Scientist: The target is a nucleotidyltransferase domain-containing protein from Clostridia: MLSYSAKEVAELKAYLKKKREKHEQELAKRKEAALAAAHRAAEVIHRYGLRQVWLFGSLAGEGTFSEHSDIDLAIDKLPPKIDFWRLYSDVLAAAQPFNVDSGNFGLCYA

The starting minibinder is: MTRSERRELRRLLRRMARAARRRGPREVDVFTPDPDDDDPDDDGSYYVLKIRNDGGDTVELYFDEDEVSVQDVFAALMRELPDYFGIIPLPA

Predicted complex (target, then binder):
Amino acid sequence: MLSYSAKEVAELKAYLKKKREKHEQELAKRKEAALAAAHRAAEVIHRYGLRQVWLFGSLAGEGTFSEHSDIDLAIDKLPPKIDFWRLYSDVLAAAQPFNVDSGNFGLCYA
Amino acid sequence: MTRSERRELRRLLRRMARAARRRGPREVDVFTPDPDDDDPDDDGSYYVLKIRNDGGDTVELYFDEDEVSVQDVFAALMRELPDYFGIIPLPA
């Protein structure tokens, strides 16, 4: 078993604290970028004539938006004339580099 | 609302609850109650959205089976319980 001095332990703790703080700052910047992407996606949805768009999930709540998190959007009832997969493709393009979960759009078919 | 749509709504709401963390509900369920023959007002033609918070209190919302789509339920949640689920409207 390795034995460490009090100075070595304190230095390790300081290093780990700085690493955590940097990671938290990077996640905060990613969350801000994801919010901007969500608005771009909403603009695309609105251009299709859909008036109601809601953001939910980790991006909207107090939960952690991690590097693996998707943008979760819900929309109004999709009119029959609108191709769901074309809308979804345009939404994905607008939301780059973030992903948008297609399953939530499936709940909006009528 | 179909049985499949009800399952998808329940799954969506549970995902939203997990994302809401401390402010969100602990349990979310969507079901159709059995009719109560002894209560003429309870014919079982509705969905119940049952939400339990951290304190054990239960909130129930009732939706007419014949006229409620999944999107109508979601919009009602946005209006009645926006702070429960961490929902942000994105206006045009």

All structures and outcomes here are computed, not measured in an assay.

Should changing binder Arg15 to Gln, Leu90 to Phe and Ala92 to Met worsen predicted binding?

Colleague: Yes, it is predicted to bind worse, so the starting design stays. Gln cannot keep Arg15's salt bridges to target Asp72 and Asp101, and the larger residues at 90 and 92 may crowd target Ala42 and His46. The variant has no reliable placement, so these are inferences.

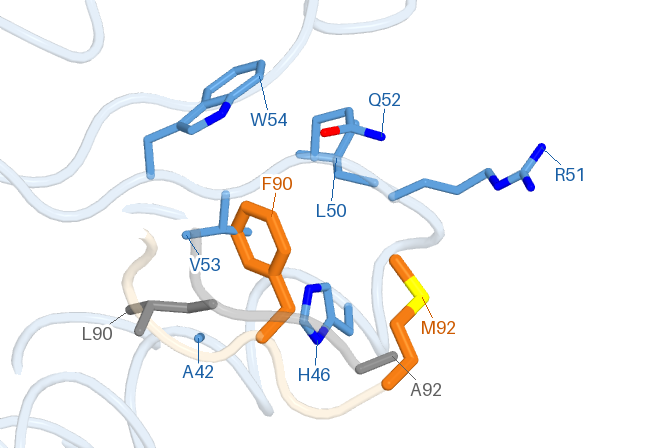
Leu90 to Phe and Ala92 to Met overlaid on the earlier pose near target Ala42 and His46, with old side chains gray, new ones orange and target residues blue. The close-ups each come from a single predicted structure, whose polar contacts are dashed; the text goes by what most predictions agree on, which may be fewer bonds.

Scientist: Can Ser4 to Arg, Arg15 to Lys, Ser69 to Thr and Phe74 to Met be regarded as beneficial?

Colleague: Yes, the prediction improves, making this the running best. Lys15 keeps target Asp101 and Asn104 but loses Asp72, while Met74 still rests against target Trp54. Arg4 grazes the target and Thr69 makes no steady contact. Binder Glu5 gains a salt bridge to target Lys77, which may help, though no substitution can be credited alone.

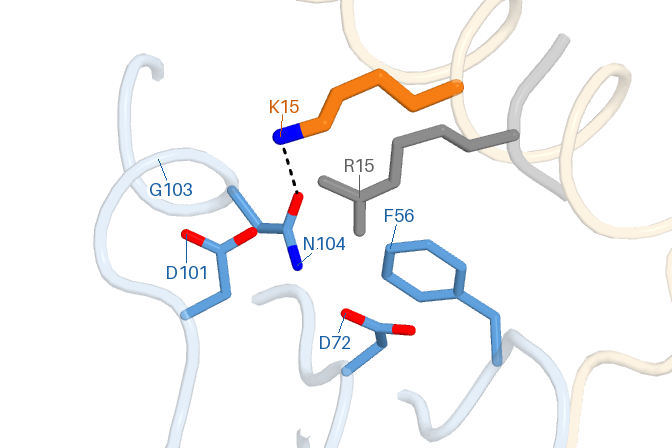
Arg15 to Lys near target Asp72, Asp101 and Asn104.

Scientist: Do Lys15 to Arg, Ala19 to Ser, Arg23 to Phe and Val70 to Ala leave the target bound more firmly?

Colleague: No, far less firmly in the prediction, with no dependable pose. Ala70 would shrink the packing against target Asp76 and Leu107, but any of the substitutions could contribute.

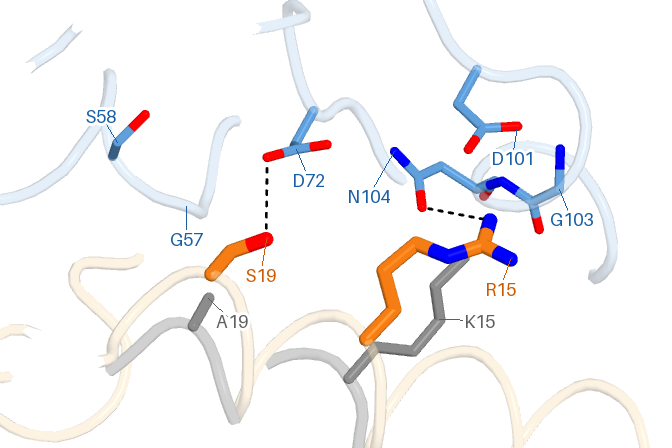
Lys15 to Arg and Ala19 to Ser near target Gly57 and Asp101.

Scientist: Which way does predicted affinity move with Leu12 to Phe, Arg23 to Lys, Met74 to Gln and Ile88 to Leu?

Colleague: Sharply downward, and the complex becomes uncertain. Binder Leu12 and Met74 normally cover target Phe56 and Trp54. Phe may be too bulky for the first spot, and Gln too polar for the second.

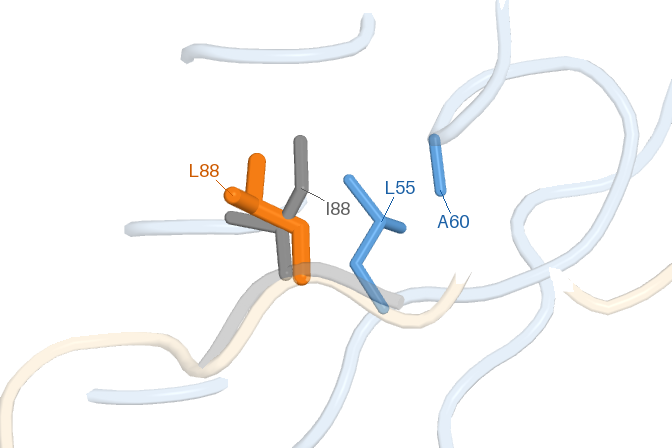
Ile88 to Leu near target Leu55 and Ala60.

Scientist: Should the variant with Glu8 to Asn, Arg23 to Tyr and Gly86 to Pro bind worse than the running best?

Colleague: No, it is predicted to bind better and is carried forward. Pro86 settles against target Ala60 and Gly61, where Gly made only glancing contact, and may stiffen the binder's loop. Asn8 and Tyr23 touch less than their predecessors, so proline is a plausible but unproven cause.

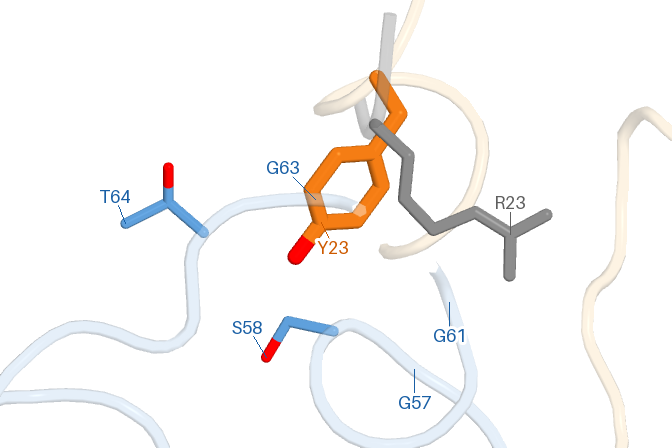
Arg23 to Tyr near target Gly61 and Gly63.

Scientist: Are Gln71 to Thr, Ala75 to Arg and Met78 to Arg beneficial for engaging the target?

Colleague: Yes, as modelled, and this becomes the running best. Thr71 trades a hydrogen bond with target Gln52 for bonds to target Trp54 and Asp76. Both arginines reach that tryptophan from positions previously without steady contact. Their long, positively charged side chains suit an aromatic ring, so enclosing it may explain the gain.

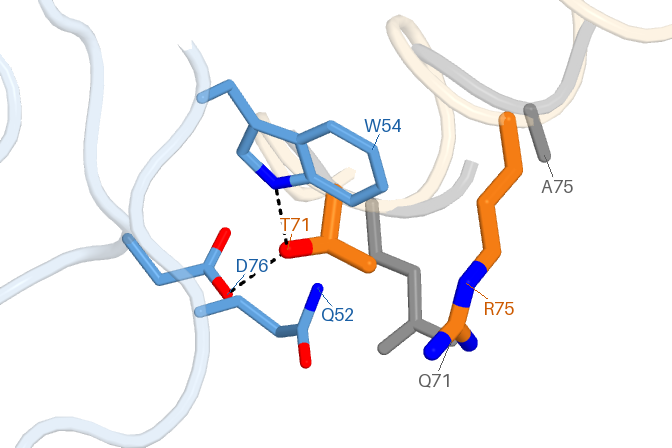
Gln71 to Thr and Ala75 to Arg near target Gln52, Trp54 and Asp76.

Scientist: Is the target held more firmly with Glu5 to Asp, Leu9 to Gln and Tyr23 to His?

Colleague: No, predicted binding is much weaker, and no clear arrangement emerges. The shorter Asp5 may struggle to reach target Lys77, while Gln9 puts a polar group where leucine met the hydrophobic target Leu107.

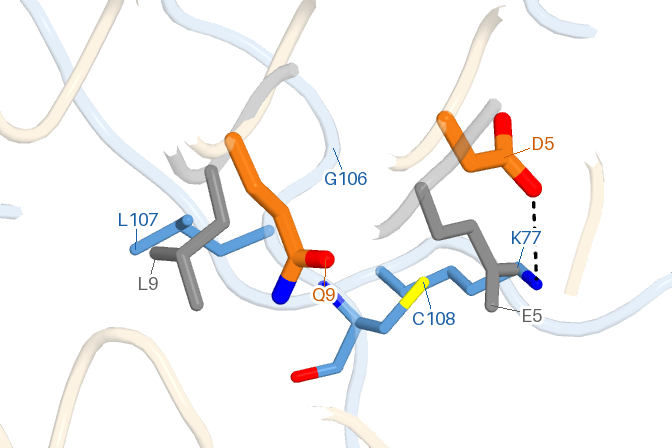
Glu5 to Asp and Leu9 to Gln near target Lys77 and Leu107.

Scientist: Where does computed affinity go with Leu12 to Ile, Thr69 to Tyr and Thr71 to Arg?

Colleague: Far downward, leaving the new contacts unknown. Arg probably cannot reproduce the compact Thr71's hydrogen bonds to target Trp54 and Asp76. Ile12, branching nearer the backbone, may also fit target Phe56 poorly.

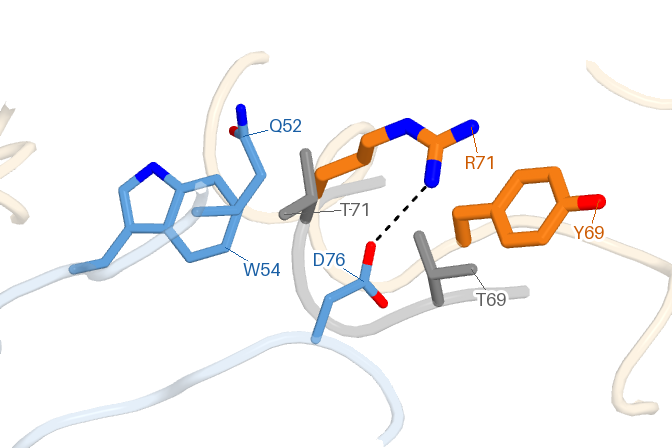
Thr71 to Arg and Thr69 to Tyr near target Trp54 and Asp76.

Scientist: Should we expect worse binding from Arg11 to Lys, Arg75 to Pro and Ile87 to Thr?

Colleague: Yes, the prediction is far worse, without a trustworthy pose. Binder Arg75 and Ile87 both lie against target Trp54 in the running best. Proline may disrupt the second helix, and Thr offers less hydrophobic surface. Lys11 might also miss Arg's hydrogen bond to the backbone of target Gly103.

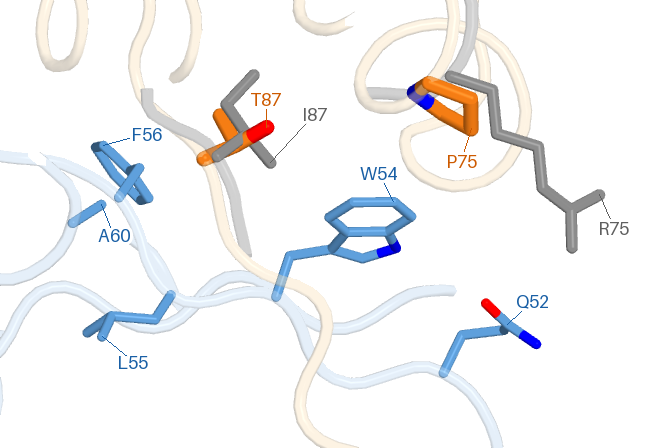
Ile87 to Thr and Arg75 to Pro near target Trp54.

Scientist: Can Arg4 to Glu, Glu5 to Gln, Val70 to Phe and Thr71 to Ala count as beneficial?

Colleague: No, they are predicted to be strongly detrimental, and the binder's position is unresolved. Gln5 lacks the charge that pairs with target Lys77, and Ala71 lacks a hydrogen-bonding hydroxyl. Phe70 may overfill valine's place between target Ala74 and Leu107.

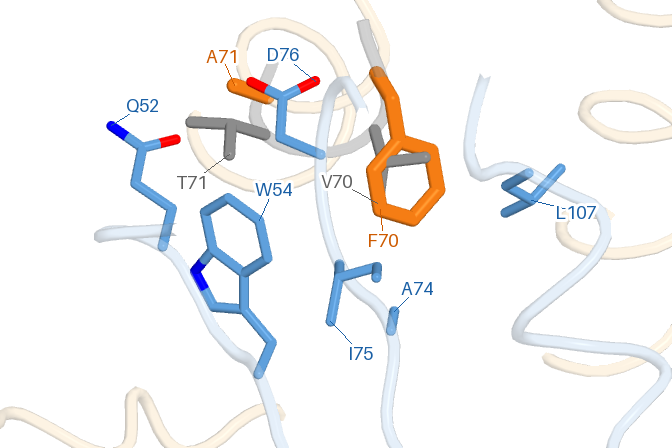
Val70 to Phe and Thr71 to Ala near target Trp54, Asp76 and Leu107.

Scientist: Do Arg52 to Val, Ile88 to Arg and Pro89 to Gln give a firmer hold?

Colleague: Yes, firmer by prediction, and this is the new running best. Gln89 adds a hydrogen bond to target Gln52 while staying against target Trp54, a possible source of the gain. Arg88 preserves the backbone bond to target Leu55 and the packing with Leu55 and Ala60. Binder position 52 has no steady contact before or after.

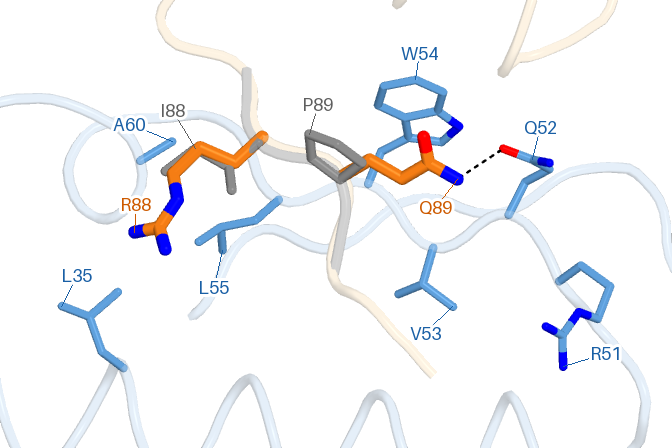
Ile88 to Arg and Pro89 to Gln near target Gln52, Trp54 and Leu55.

Scientist: Which direction does predicted affinity take with Arg7 to Glu, Met16 to Leu and Asp57 to Arg?

Colleague: It stays about level, so the running best stands. Leu16 covers target Phe56 as Met did, suggesting that either aliphatic side chain serves. Binder positions 7 and 57 remain off the interface.

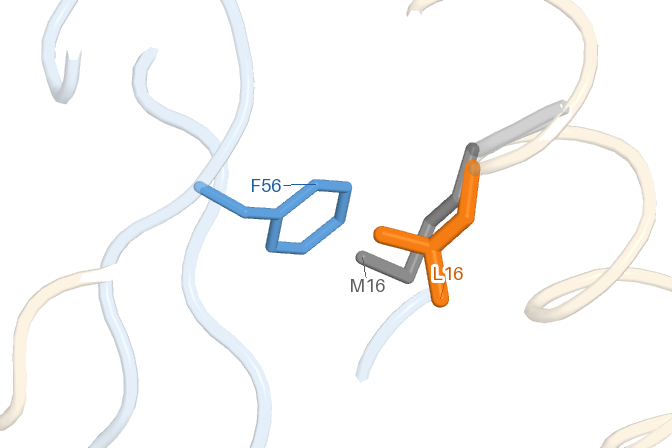
Met16 to Leu beside target Phe56.

Scientist: Should the variant with Met16 to Phe, Arg88 to Lys and Leu90 to Val bind worse?

Colleague: Yes, it is predicted to bind far worse. The loop's backbone bonds survive, and Phe16 still meets target Phe56. However, Lys88 loses packing against target Leu55, and the shorter Val90 loses target Ala38 and His39 while gaining packing with Val53. Backbone pairing alone seems insufficient.

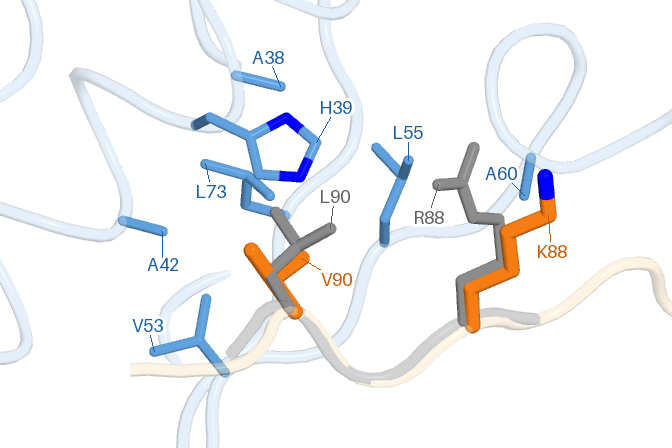
Leu90 to Val and Arg88 to Lys near target Ala38, His39 and Leu55.

Scientist: Does engagement benefit from Met1 to Ala, Val68 to Ala and Thr71 to Lys?

Colleague: No, it suffers greatly in the prediction, with no convincing complex. Binder Met1 and Val68 hardly engage the target, so suspicion falls on Lys71. Like the Arg and Ala variants there, it removes the hydroxyl beside target Trp54 and Asp76.

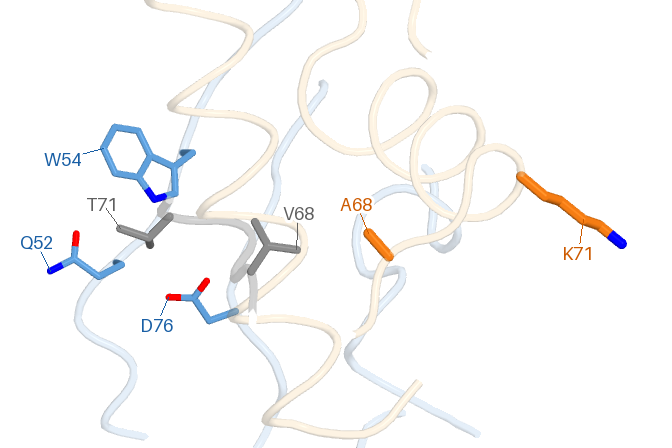
Thr71 to Lys and Val68 to Ala overlaid on the earlier pose near target Trp54 and Asp76.

Scientist: Do Met1 to Leu, Leu9 to Tyr and Ile87 to Arg leave the target more firmly bound?

Colleague: No, much less firmly as modelled, and the pose is uncertain. Tyr9 may be too large for leucine's place against target Leu107. Arg87 brings charge to a hydrophobic contact with target Trp54, so arginine may not suit every side of that ring.

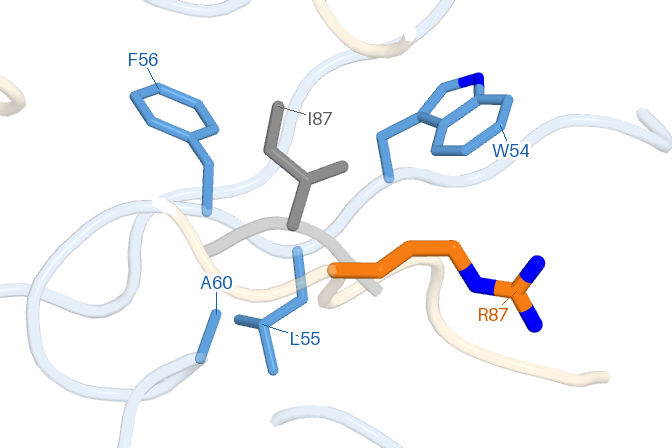
Ile87 to Arg overlaid on the earlier pose near target Trp54 and Phe56.

Scientist: How does expected affinity move with Glu5 to His, Arg22 to Lys and Arg78 to Lys?

Colleague: Hardly at all, and the variant is not kept. His5 loses the salt bridge to target Lys77, Lys78 leaves target Trp54, and Lys22 remains peripheral. Those lost contacts look dispensable, suggesting that the earlier setbacks involving Glu5 owe more to the accompanying substitutions.

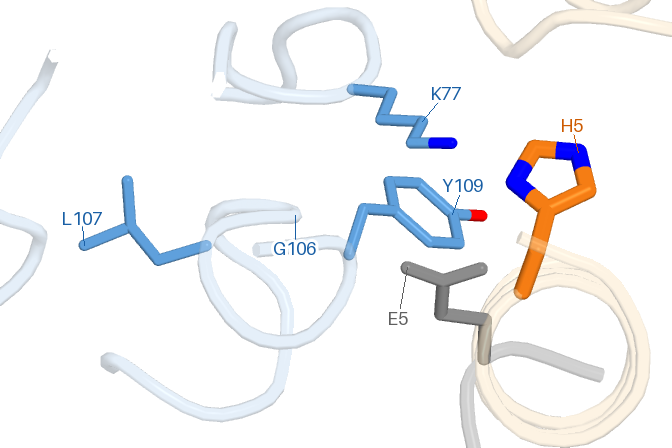
Glu5 to His near target Lys77 and Leu107.

Scientist: Should Leu12 to Ala, Ile87 to Met, Arg88 to Phe and Leu90 to Met weaken binding?

Colleague: Yes, the predicted loss is large, and the binder cannot be placed reliably. Ala12 probably leaves target Phe56 less covered, while the other substitutions reshape the loop that fits along target Val53, Trp54 and Leu55. Their effects cannot be separated.

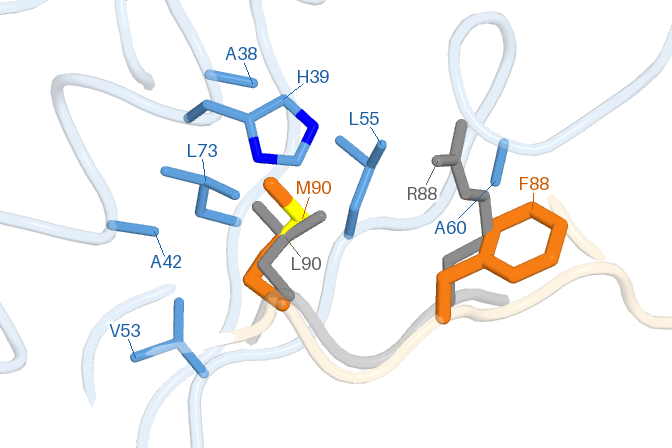
Leu90 to Met and Arg88 to Phe near target Ala42, Leu55 and Ala60.

Scientist: Can Ala19 to Ser, Asp37 to Gly and Asp41 to Gln be considered beneficial?

Colleague: No, they are predicted to be inconsequential and are not adopted. None of these positions steadily touches the target with either side chain.

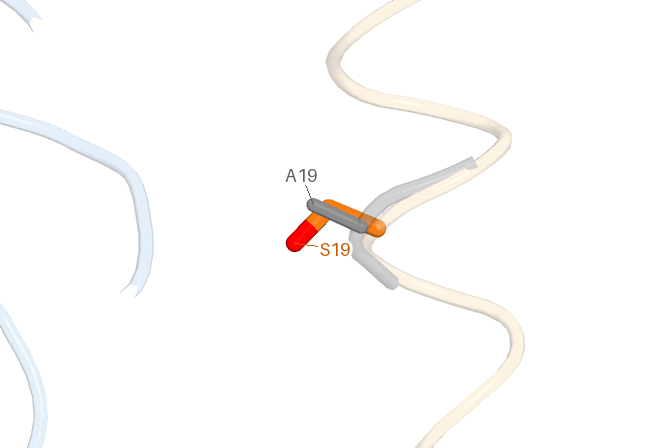
Ala19 to Ser, with no target residue close enough to draw.

Scientist: Is the target bound more firmly with Ala19 to Ser, Leu61 to Phe and Val70 to Ala?

Colleague: No, about as firmly by prediction, so the running best remains. Ser19 only brushes target Gly57, and Phe61 stays off the interface. Ala70 loses valine's packing but keeps the backbone hydrogen bond to target Asp76, which may suffice. The earlier loss with Ser19 and Ala70 may therefore reflect Arg15, Phe23 or that design's different surroundings.

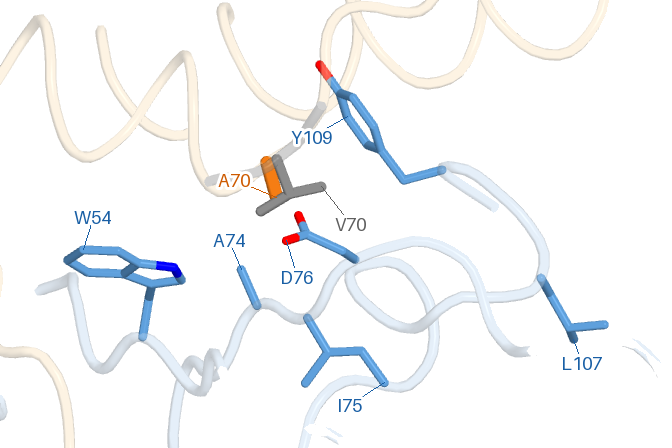
Val70 to Ala near target Ala74, Asp76 and Leu107.

Scientist: Which design is best overall?

Colleague: The variant that adds Arg52 to Val, Ile88 to Arg and Pro89 to Gln to the three earlier retained sets. It has a confidently modelled interface and is predicted to bind far better than the start: MTRRERRNLRRLLRKMARAARRYGPREVDVFTPDPDDDDPDDDGSYYVLKIVNDGGDTVELYFDEDEVTVTDVMRALRRELPDYFPIRQLPA

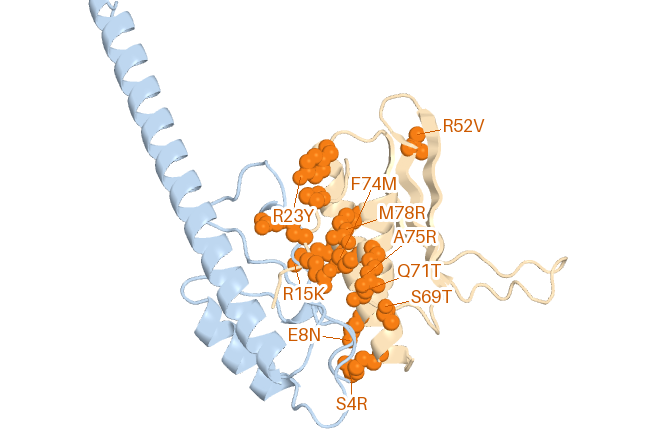
The final complex, with the target pale blue, the binder pale orange and side chains that differ from the start as orange spheres.

Scientist: What does this target want from a binder?

Colleague: The predictions favor covering target Trp54 and Phe56. Binder Thr71, Met74, Arg75, Ile87 and Gln89 surround the tryptophan, with the small, polar Thr71 bonding to it and to target Asp76. On the binder's first helix, they favor aliphatic Leu12 and Met or Leu at 16 against target Phe56, Leu9 against target Leu107, and a positive Lys15, which pairs with target Asp72 and Asp101 in the final design.

They also favor a binder loop whose backbone pairs with target Val53 and Leu55, supported by a rigid Pro86, a long Arg88, a hydrogen-bonding Gln89 and a Leu90 that reaches the target helix at Ala38 and Ala42.

Binder positions 5, 19 and 78 appear tolerant, and 70 can accept Ala. The predictions disfavor variants that replace Thr71, Leu9, Leu12, Ile87 or Leu90, add bulk at 70, or put proline at 75. Since the substitutions come in groups, each single-position preference remains an inference.